Researcher: This site on L-rhamnose mutarotase from Pedobacter mixes nonpolar patches with charges of both signs, so a binder has to cover greasy surface without stranding polar groups. The starting point is a 73-residue minibinder.

Target sequence: MERLAFKMTLLPGCAVAYKKRHEQIWPEISSLLKKTGVTDYSIYLDGQTDTLFATMKIADRRMLDALAGEKVMRQWWVYMSDIVLSNADGVPVLTDLTELFHLP

Starting binder: RVKLLGEEVKEKKDYRVKLRIYKFEDYYLLIIIYVPKDDPNYDDDYYRDAKVERKEFKSLEELEKEAEEVLNQ

Here is the predicted structure of the unmutated complex.
Amino acid sequence: MERLAFKMTLLPGCAVAYKKRHEQIWPEISSLLKKTGVTDYSIYLDGQTDTLFATMKIADRRMLDALAGEKVMRQWWVYMSDIVLSNADGVPVLTDLTELFHLP
Amino acid sequence: RVKLLGEEVKEKKDYRVKLRIYKFEDYYLLIIIYVPKDDPNYDDDYYRDAKVERKEFKSLEELEKEAEEVLNQ
């Protein structure tokens, strides 16, 4: 079981939309994340910098690479790409974060 | 840091085109959103079947030229 953290950039003025879209997450996406072994997935916003911070647990980080091959996952990324800073193919720009401390 | 400079919307025969223009520190970002009129969320801000294009420009003038071409096509 691996703990992961990463950050993304929310485009200005989009916090309400970002939250609402996740509250209405497509059932196919939530099912896919669960099937991939993602648990404890939380996303936080620093409203002063528009930085999104995400944390999750996953059995094997390499399973995240398999998500990129899933059609519905790519559709979700494109759907979100009007409010999240994304690469040309619609995948969000992610920066991995280094874990410095964990208290179990 | 990132600043929204403007938005434009144009209705076409089969889709709506939305443009958003952002200013970053070193470049400008043009986001082009094509929302099909048969999308069940067409009238909402939550359009599941939209196609999104992103283009970066060093100058606002170049971005504005591309935006005008998209709106007129």
């Amino acid at each position: 079981m691996e703990r992961l953290a990463f950050k993304m950039t929310l485009l200005p003025g989009c916090a309400v939309a970002y939250k609402k879209r996740h509250e209405q997450i497509w059932p196919e996406i939530s099912s896919l994340l669960k099937k991939t072994g993602v648990t404890d997935y939380s996303i936080y916003l620093d409203g002063q910098t528009d930085t999104l911070f995400a944390t999750m647990k996953i059995a094997d980080r390499r399973m995240l690479d398999a998500l990129a091959g899933e059609k519905v996952m790519r559709q979700w990324w494109v759907y979100m790409s009007d409010i999240v800073l994304s690469n040309a193919d619609g995948v969000p720009v992610l920066t991995d974060l280094t874990e410095l401390f964990h208290l179990p | 840091r990132v600043k929204l400079l403007g938005e434009e919307v144009k209705e076409k025969k089969d889709y709506r085109v939305k443009l958003r223009i952002y200013k970053f520190e070193d470049y400008y970002l043009l986001i082009i959103i094509y929302v099909p009129k048969d999308d069940p969320n067409y009238d909402d801000d939550y359009y599941r079947d939209a196609k999104v294009e992103r283009k970066e420009f060093k100058s606002l003038e170049e971005l504005e030229k591309e935006a005008e071409e998209v709106l007129n096509q």

Modeller: Structures and outcomes alike are computed, not measured, with each effect drawn from a comparison of predicted interfaces. Every step is judged against the reference, meaning the best design so far.

Researcher: Binder R20, on strand 2, forms a salt bridge with target D82 and hydrogen-bonds to its backbone. Is R20Y expected to increase affinity?

Modeller: No, a decrease is expected, and the swap is dropped. The variant has no reliably predicted binding position. Tyrosine lacks arginine's charge and flexible reach, which may be what helps locate the binder.

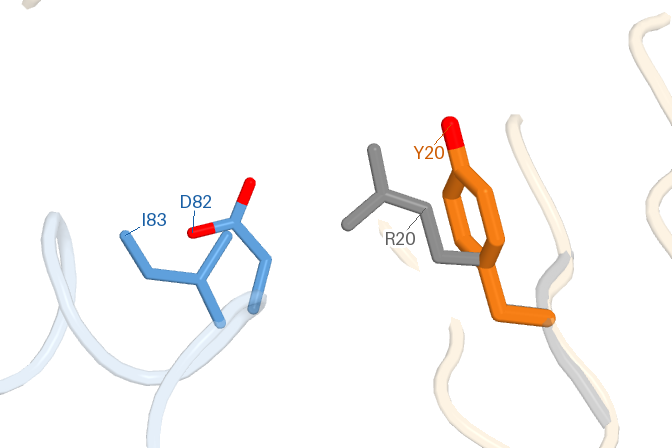
R20Y laid onto the earlier design's pose near target D82 and I83, with the old side chain gray, the new one orange and target residues blue. These views use one predicted model apiece and draw its polar contacts as dashes; a bond that most other predictions lack is treated as absent in the text.

Researcher: Binder loop residue Y46 lies against target A17, K20 and R21. On strand 4, R54 rests on target S81 and hydrogen-bonds to it and to the backbone of N87 and A88. Does Y46F with R54K gain or lose affinity?

Modeller: Predicted affinity stays about level, so neither swap is kept. F46 meets target K20, R21 and Q24, while K54 only grazes S81, S86 and N87. Those hydrogen bonds may be dispensable, or the swaps may offset each other.

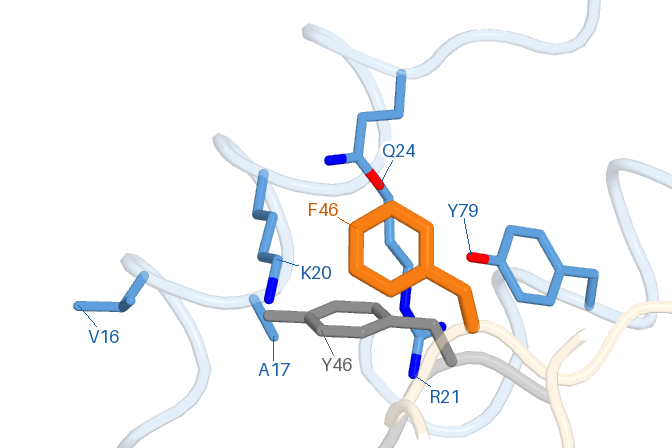
Y46F with target A17, K20, R21 and Q24.

Researcher: Binder V2, in a loop, touches target P12, and I33, on strand 3, touches target D82. Could V2I with I33V weaken the interaction?

Modeller: Unlikely; it is predicted to strengthen it greatly, and this becomes the reference. Both positions keep their partners, and binder I31 now reaches target L11. Adding a carbon at one spot and removing one at another may improve the fit, though neither swap can be credited alone.

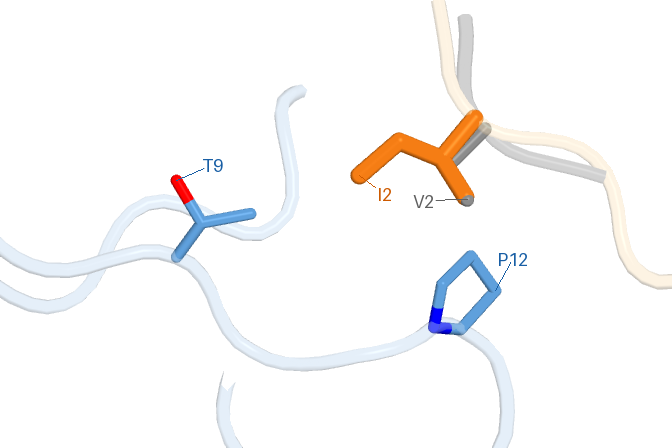
V2I with target T9 and P12.

Researcher: Binder V52, on strand 4, sits against target D82. Would V52A raise or lower binding?

Modeller: Lower it sharply, by the prediction, so valine stays. A52 still touches target D82, and binder Y47 even gains a hydrogen bond to it, so the contacts don't explain the loss. Alanine may leave a gap or support the strand less well than a branched residue.

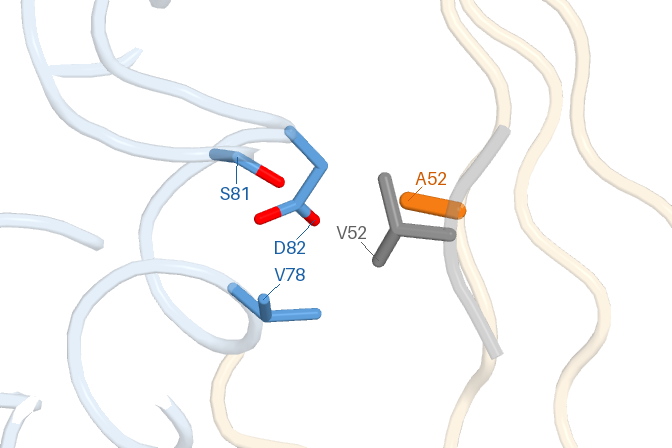
V52A with target V78, S81 and D82.

Researcher: Back to binder R20, paired with target D82. With R20E, would the binder hold on more firmly?

Modeller: No, far less firmly in the prediction, and R20 remains. Again no dependable binding position emerges. Like tyrosine, glutamate gives up arginine's bonding pattern, and it probably adds repulsion from the target's aspartate.

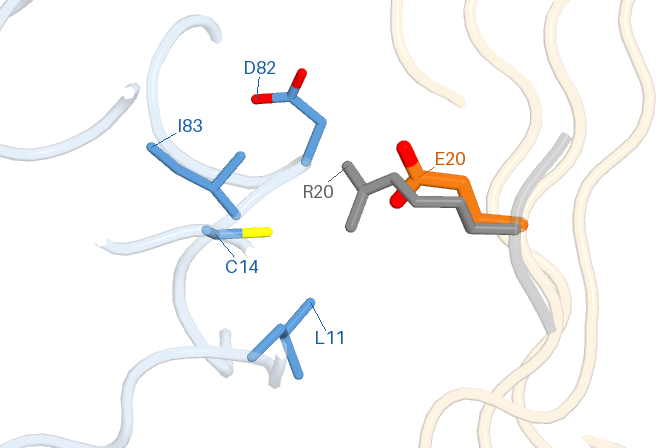
R20E laid onto the earlier design's pose near target L11, C14, D82 and I83.

Researcher: Binder loop residue F24 covers target L85, and V33 contacts target D82. After F24G with V33E, does the binder attach better?

Modeller: No, it is predicted to attach much less well, and both are discarded. G24 makes no lasting contact, and E33 puts a negative charge beside target D82. Binder I2 picks up target L85 and binder L29 picks up L11, while Y46 leaves target K20. Lost nonpolar cover and charge repulsion are both plausible causes.

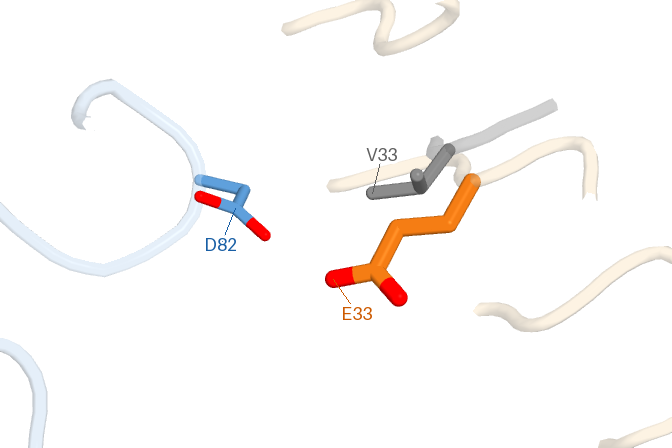
V33E with target D82.

Researcher: Binder loop residue Y27 just brushes target L85, while I31, on strand 3, lies against target L11 and D82. Should Y27A with I31M increase affinity?

Modeller: No, a large decrease is expected, so the reference stands. A27 has no stable contact, and M31 keeps target D82 but loses L11. Binder Y22 also loses its hydrogen bond to the target's P12 backbone, and R54 its packing on target S81. Flexible methionine may fit poorly, but the lost tyrosine could matter too.

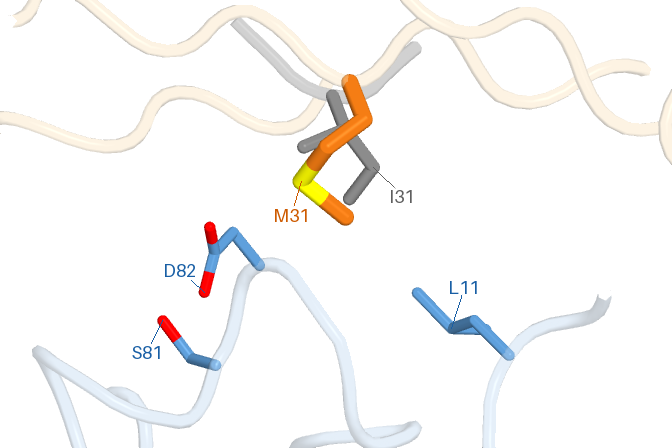
I31M with target L11, S81 and D82.

Researcher: Take binder V52 again, against target D82. Does V52T lose or gain affinity?

Modeller: Neither, as modelled, and it isn't adopted. T52 keeps that contact, while binder Y46 trades target K20 for W26. Threonine branches at the beta carbon as valine does and alanine doesn't, so shape seems to matter more here than being wholly nonpolar.

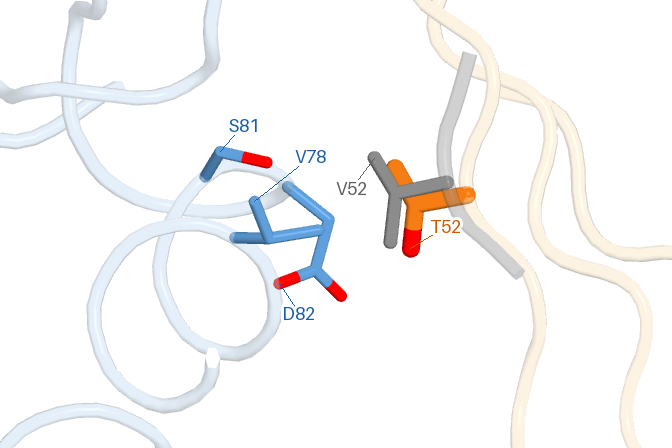
V52T with target V78, S81 and D82.

Researcher: Binder I2 rests on target P12. Could I2E weaken the interaction?

Modeller: Yes, a large weakening is predicted, and isoleucine stays. E2 still touches target P12, so the partner is unchanged. The likely cost is holding a carboxylate, which prefers water, against a nonpolar ring.

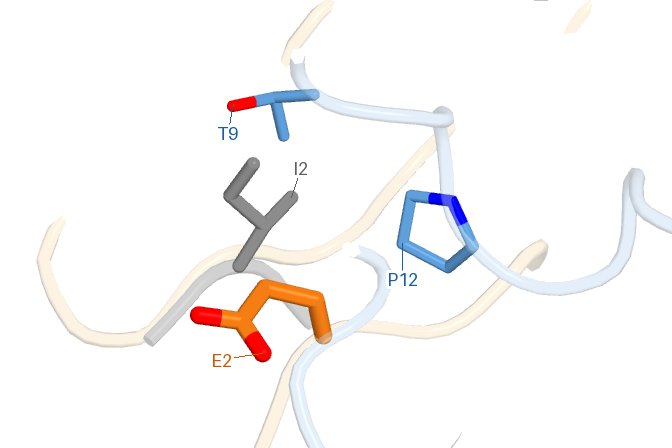
I2E with target T9 and P12.

Researcher: On binder strand 3, L29 skims target L11, and I31 contacts target L11 and D82. Would L29M with I31L raise or lower binding?

Modeller: Lower it, the prediction says, so neither carries forward. M29 remains marginal, and L31 keeps only target D82. Binder Y47 gains a hydrogen bond to that aspartate, but Y22 loses its bond to target P12, and V33 and R54 lose packing on target D82 and S81 respectively. The resemblance to the methionine variant suggests isoleucine's shape matters at 31, although both results involve a second swap.

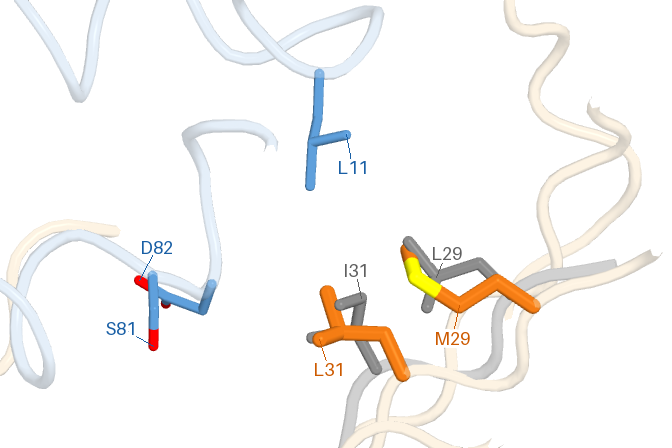
I31L and L29M with target L11, S81 and D82.

Researcher: Binder loop residue R48 lies on target W26 and forms a salt bridge with target E28. Would R48W give a firmer hold?

Modeller: No, the modelled hold is looser, and the swap is set aside. W48 still packs against target W26, but the salt bridge is gone. Aromatic contact alone apparently cannot replace an arginine that serves both partners.

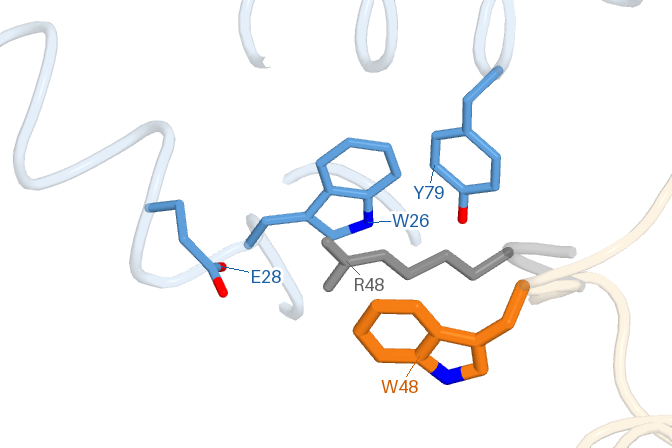
R48W with target W26, E28 and Y79.

Researcher: With R48K at that same spot by target W26 and E28, does the binder attach better?

Modeller: No, it is expected to attach less well, so R48 stays. K48 hardly reaches target W26 and makes no bridge to E28. Charge alone seems insufficient too: arginine's flat guanidinium group can lie on a ring while pairing with an acid.

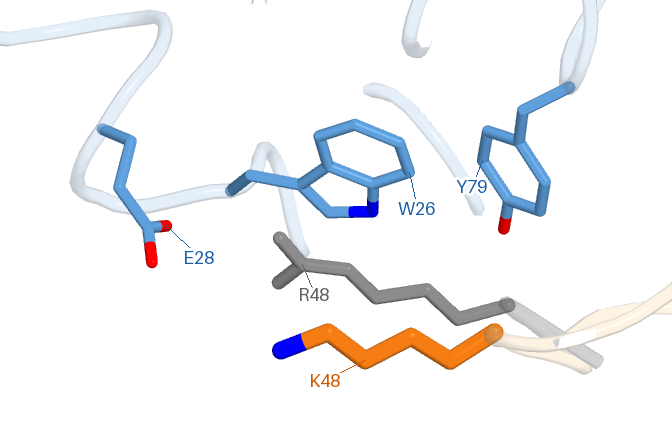
R48K with target W26, E28 and Y79.

Researcher: Binder loop residue D45 hydrogen-bonds through its backbone to target R21. Is D45S expected to increase affinity?

Modeller: No real change is expected, and the reference keeps D45. S45 touches target K20 instead, while binder Y46 loses that contact. The aspartate's charge seems to contribute little, which fits a bond made by the backbone.

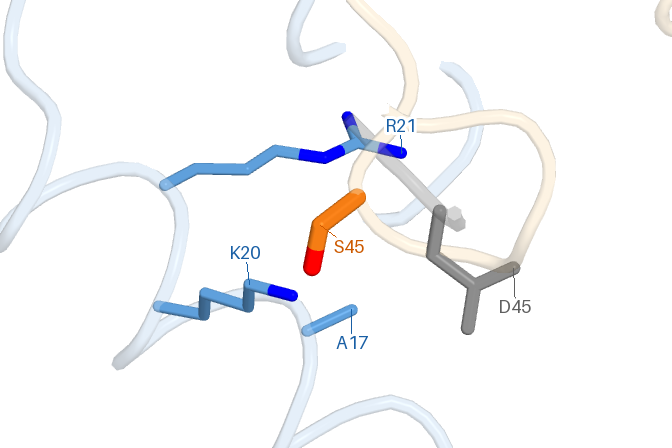
D45S with target A17, K20 and R21.

Researcher: In the reference, binder Y46 leans on target K20 and R21. Does Y46V lose or gain affinity?

Modeller: It gains predicted affinity and becomes the reference. V46 contacts target K20 and Q24. Its binder neighbour Y47 now hydrogen-bonds to target R21 and D82 and packs against Y79. Removing the bulky ring, which phenylalanine retains, may let the loop settle and bring Y47 into play.

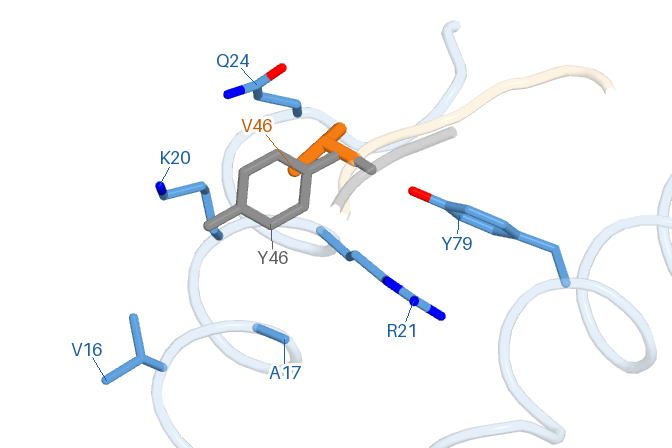
Y46V with target K20, R21, Q24 and Y79.

Researcher: Binder Y22, on strand 2, covers target L11 and P12 and hydrogen-bonds to the P12 backbone. Could Y22L weaken the interaction?

Modeller: Unlikely; predicted binding stays similar, and the swap isn't kept. L22 touches both residues, and binder R20 takes over the bond to target P12. Binder D43 gains a salt bridge with target K20, while I31 loses target L11. These changes may roughly cancel.

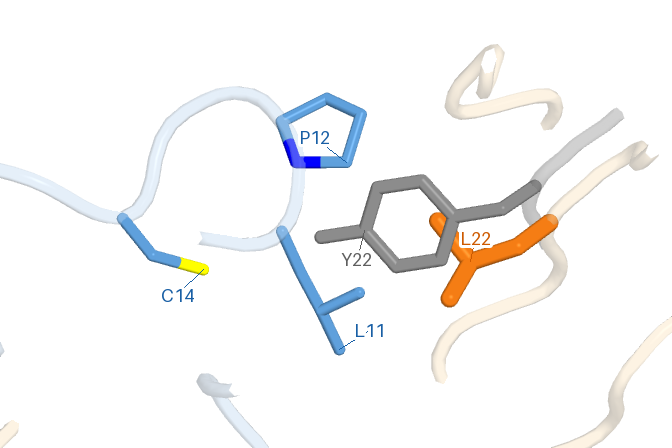
Y22L with target L11, P12 and C14.

Researcher: Binder F24 still sits on target L85. Would F24L raise or lower binding?

Modeller: Neither; the prediction is about unchanged, so F24 remains. L24 keeps the contact, though binder Y47 slips off target Y79. A sizeable nonpolar side chain appears to suffice, aromatic or not.

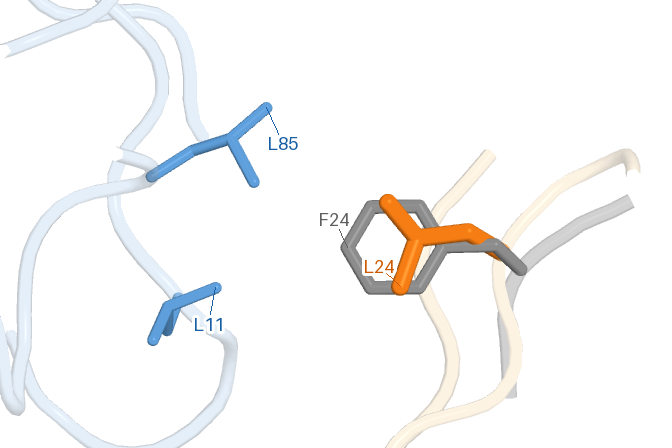
F24L with target L11 and L85.

Researcher: Binder I31 lies between target L11 and D82. With I31E, would the binder hold on more firmly?

Modeller: No, the predicted hold is far weaker, and isoleucine is retained. The variant has no trustworthy binding position. A carboxylate between a leucine and an aspartate probably suffers both burial and repulsion.

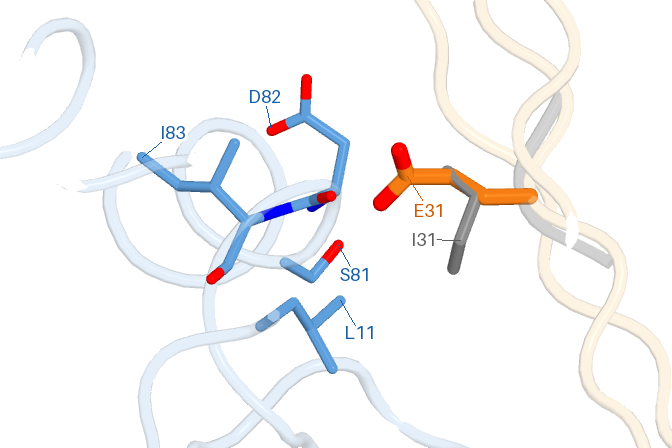
I31E laid onto the earlier design's pose near target L11, S81, D82 and I83.

Researcher: Return to binder Y22, on target L11 and P12 and bonded to the P12 backbone. After Y22D, does the binder attach better?

Modeller: Yes, it is predicted to attach better, and this becomes the reference. D22 itself scarcely touches either residue. Binder I2 gains target L11, D43 pairs with target K20, and R20 moves its backbone-directed hydrogen bond from target D82 to P12. Binder I31 loses target L11, and V52 loses target D82. A short side chain may let the neighbours reseat, but leucine brings several of the same shifts without a gain, so the explanation is incomplete.

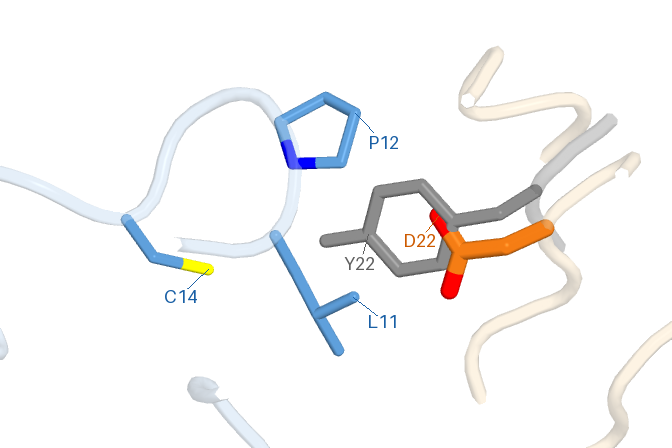
Y22D with target L11, P12 and C14.

Researcher: Which design comes out best overall?

Modeller: The one carrying V2I, Y22D, I33V and Y46V. Its interface is confidently modelled, and it is predicted to bind far better than the start.

Final binder: RIKLLGEEVKEKKDYRVKLRIDKFEDYYLLIIVYVPKDDPNYDDDVYRDAKVERKEFKSLEELEKEAEEVLNQ

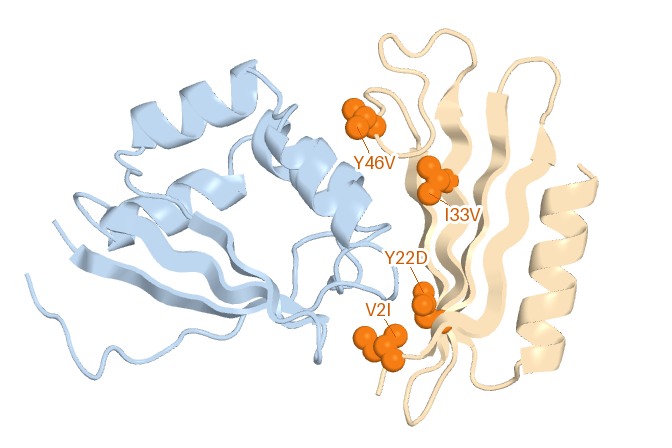
The whole final complex, target pale blue and binder pale orange, with side chains that differ from the start as orange spheres.

Researcher: What does this target want from a binder?

Modeller: The predictions favor nonpolar cover for target L11, P12 and L85, supplied by isoleucine at binder position 2 and phenylalanine or leucine at 24. Around target D82 they favor beta-branched residues: isoleucine at binder 31, valine at 33, and valine or threonine at 52, although that last contact is absent from the final model.

They favor arginine at binder 20, finally bonded to the target's P12 backbone, and at 48, spanning target W26 and E28. Smaller residues do best at binder 22 and 46, where aspartate and valine accompany new contacts by D43 with target K20 and by Y47 with target R21, Y79 and D82. Binder 45 tolerates serine, and 54 may tolerate lysine.

They disfavor alanine at binder 52, lysine or tryptophan at 48, tyrosine at 20, and glutamate at 2, 20, 31 and probably 33, where it presses on nonpolar surface or approaches the charge of target D82.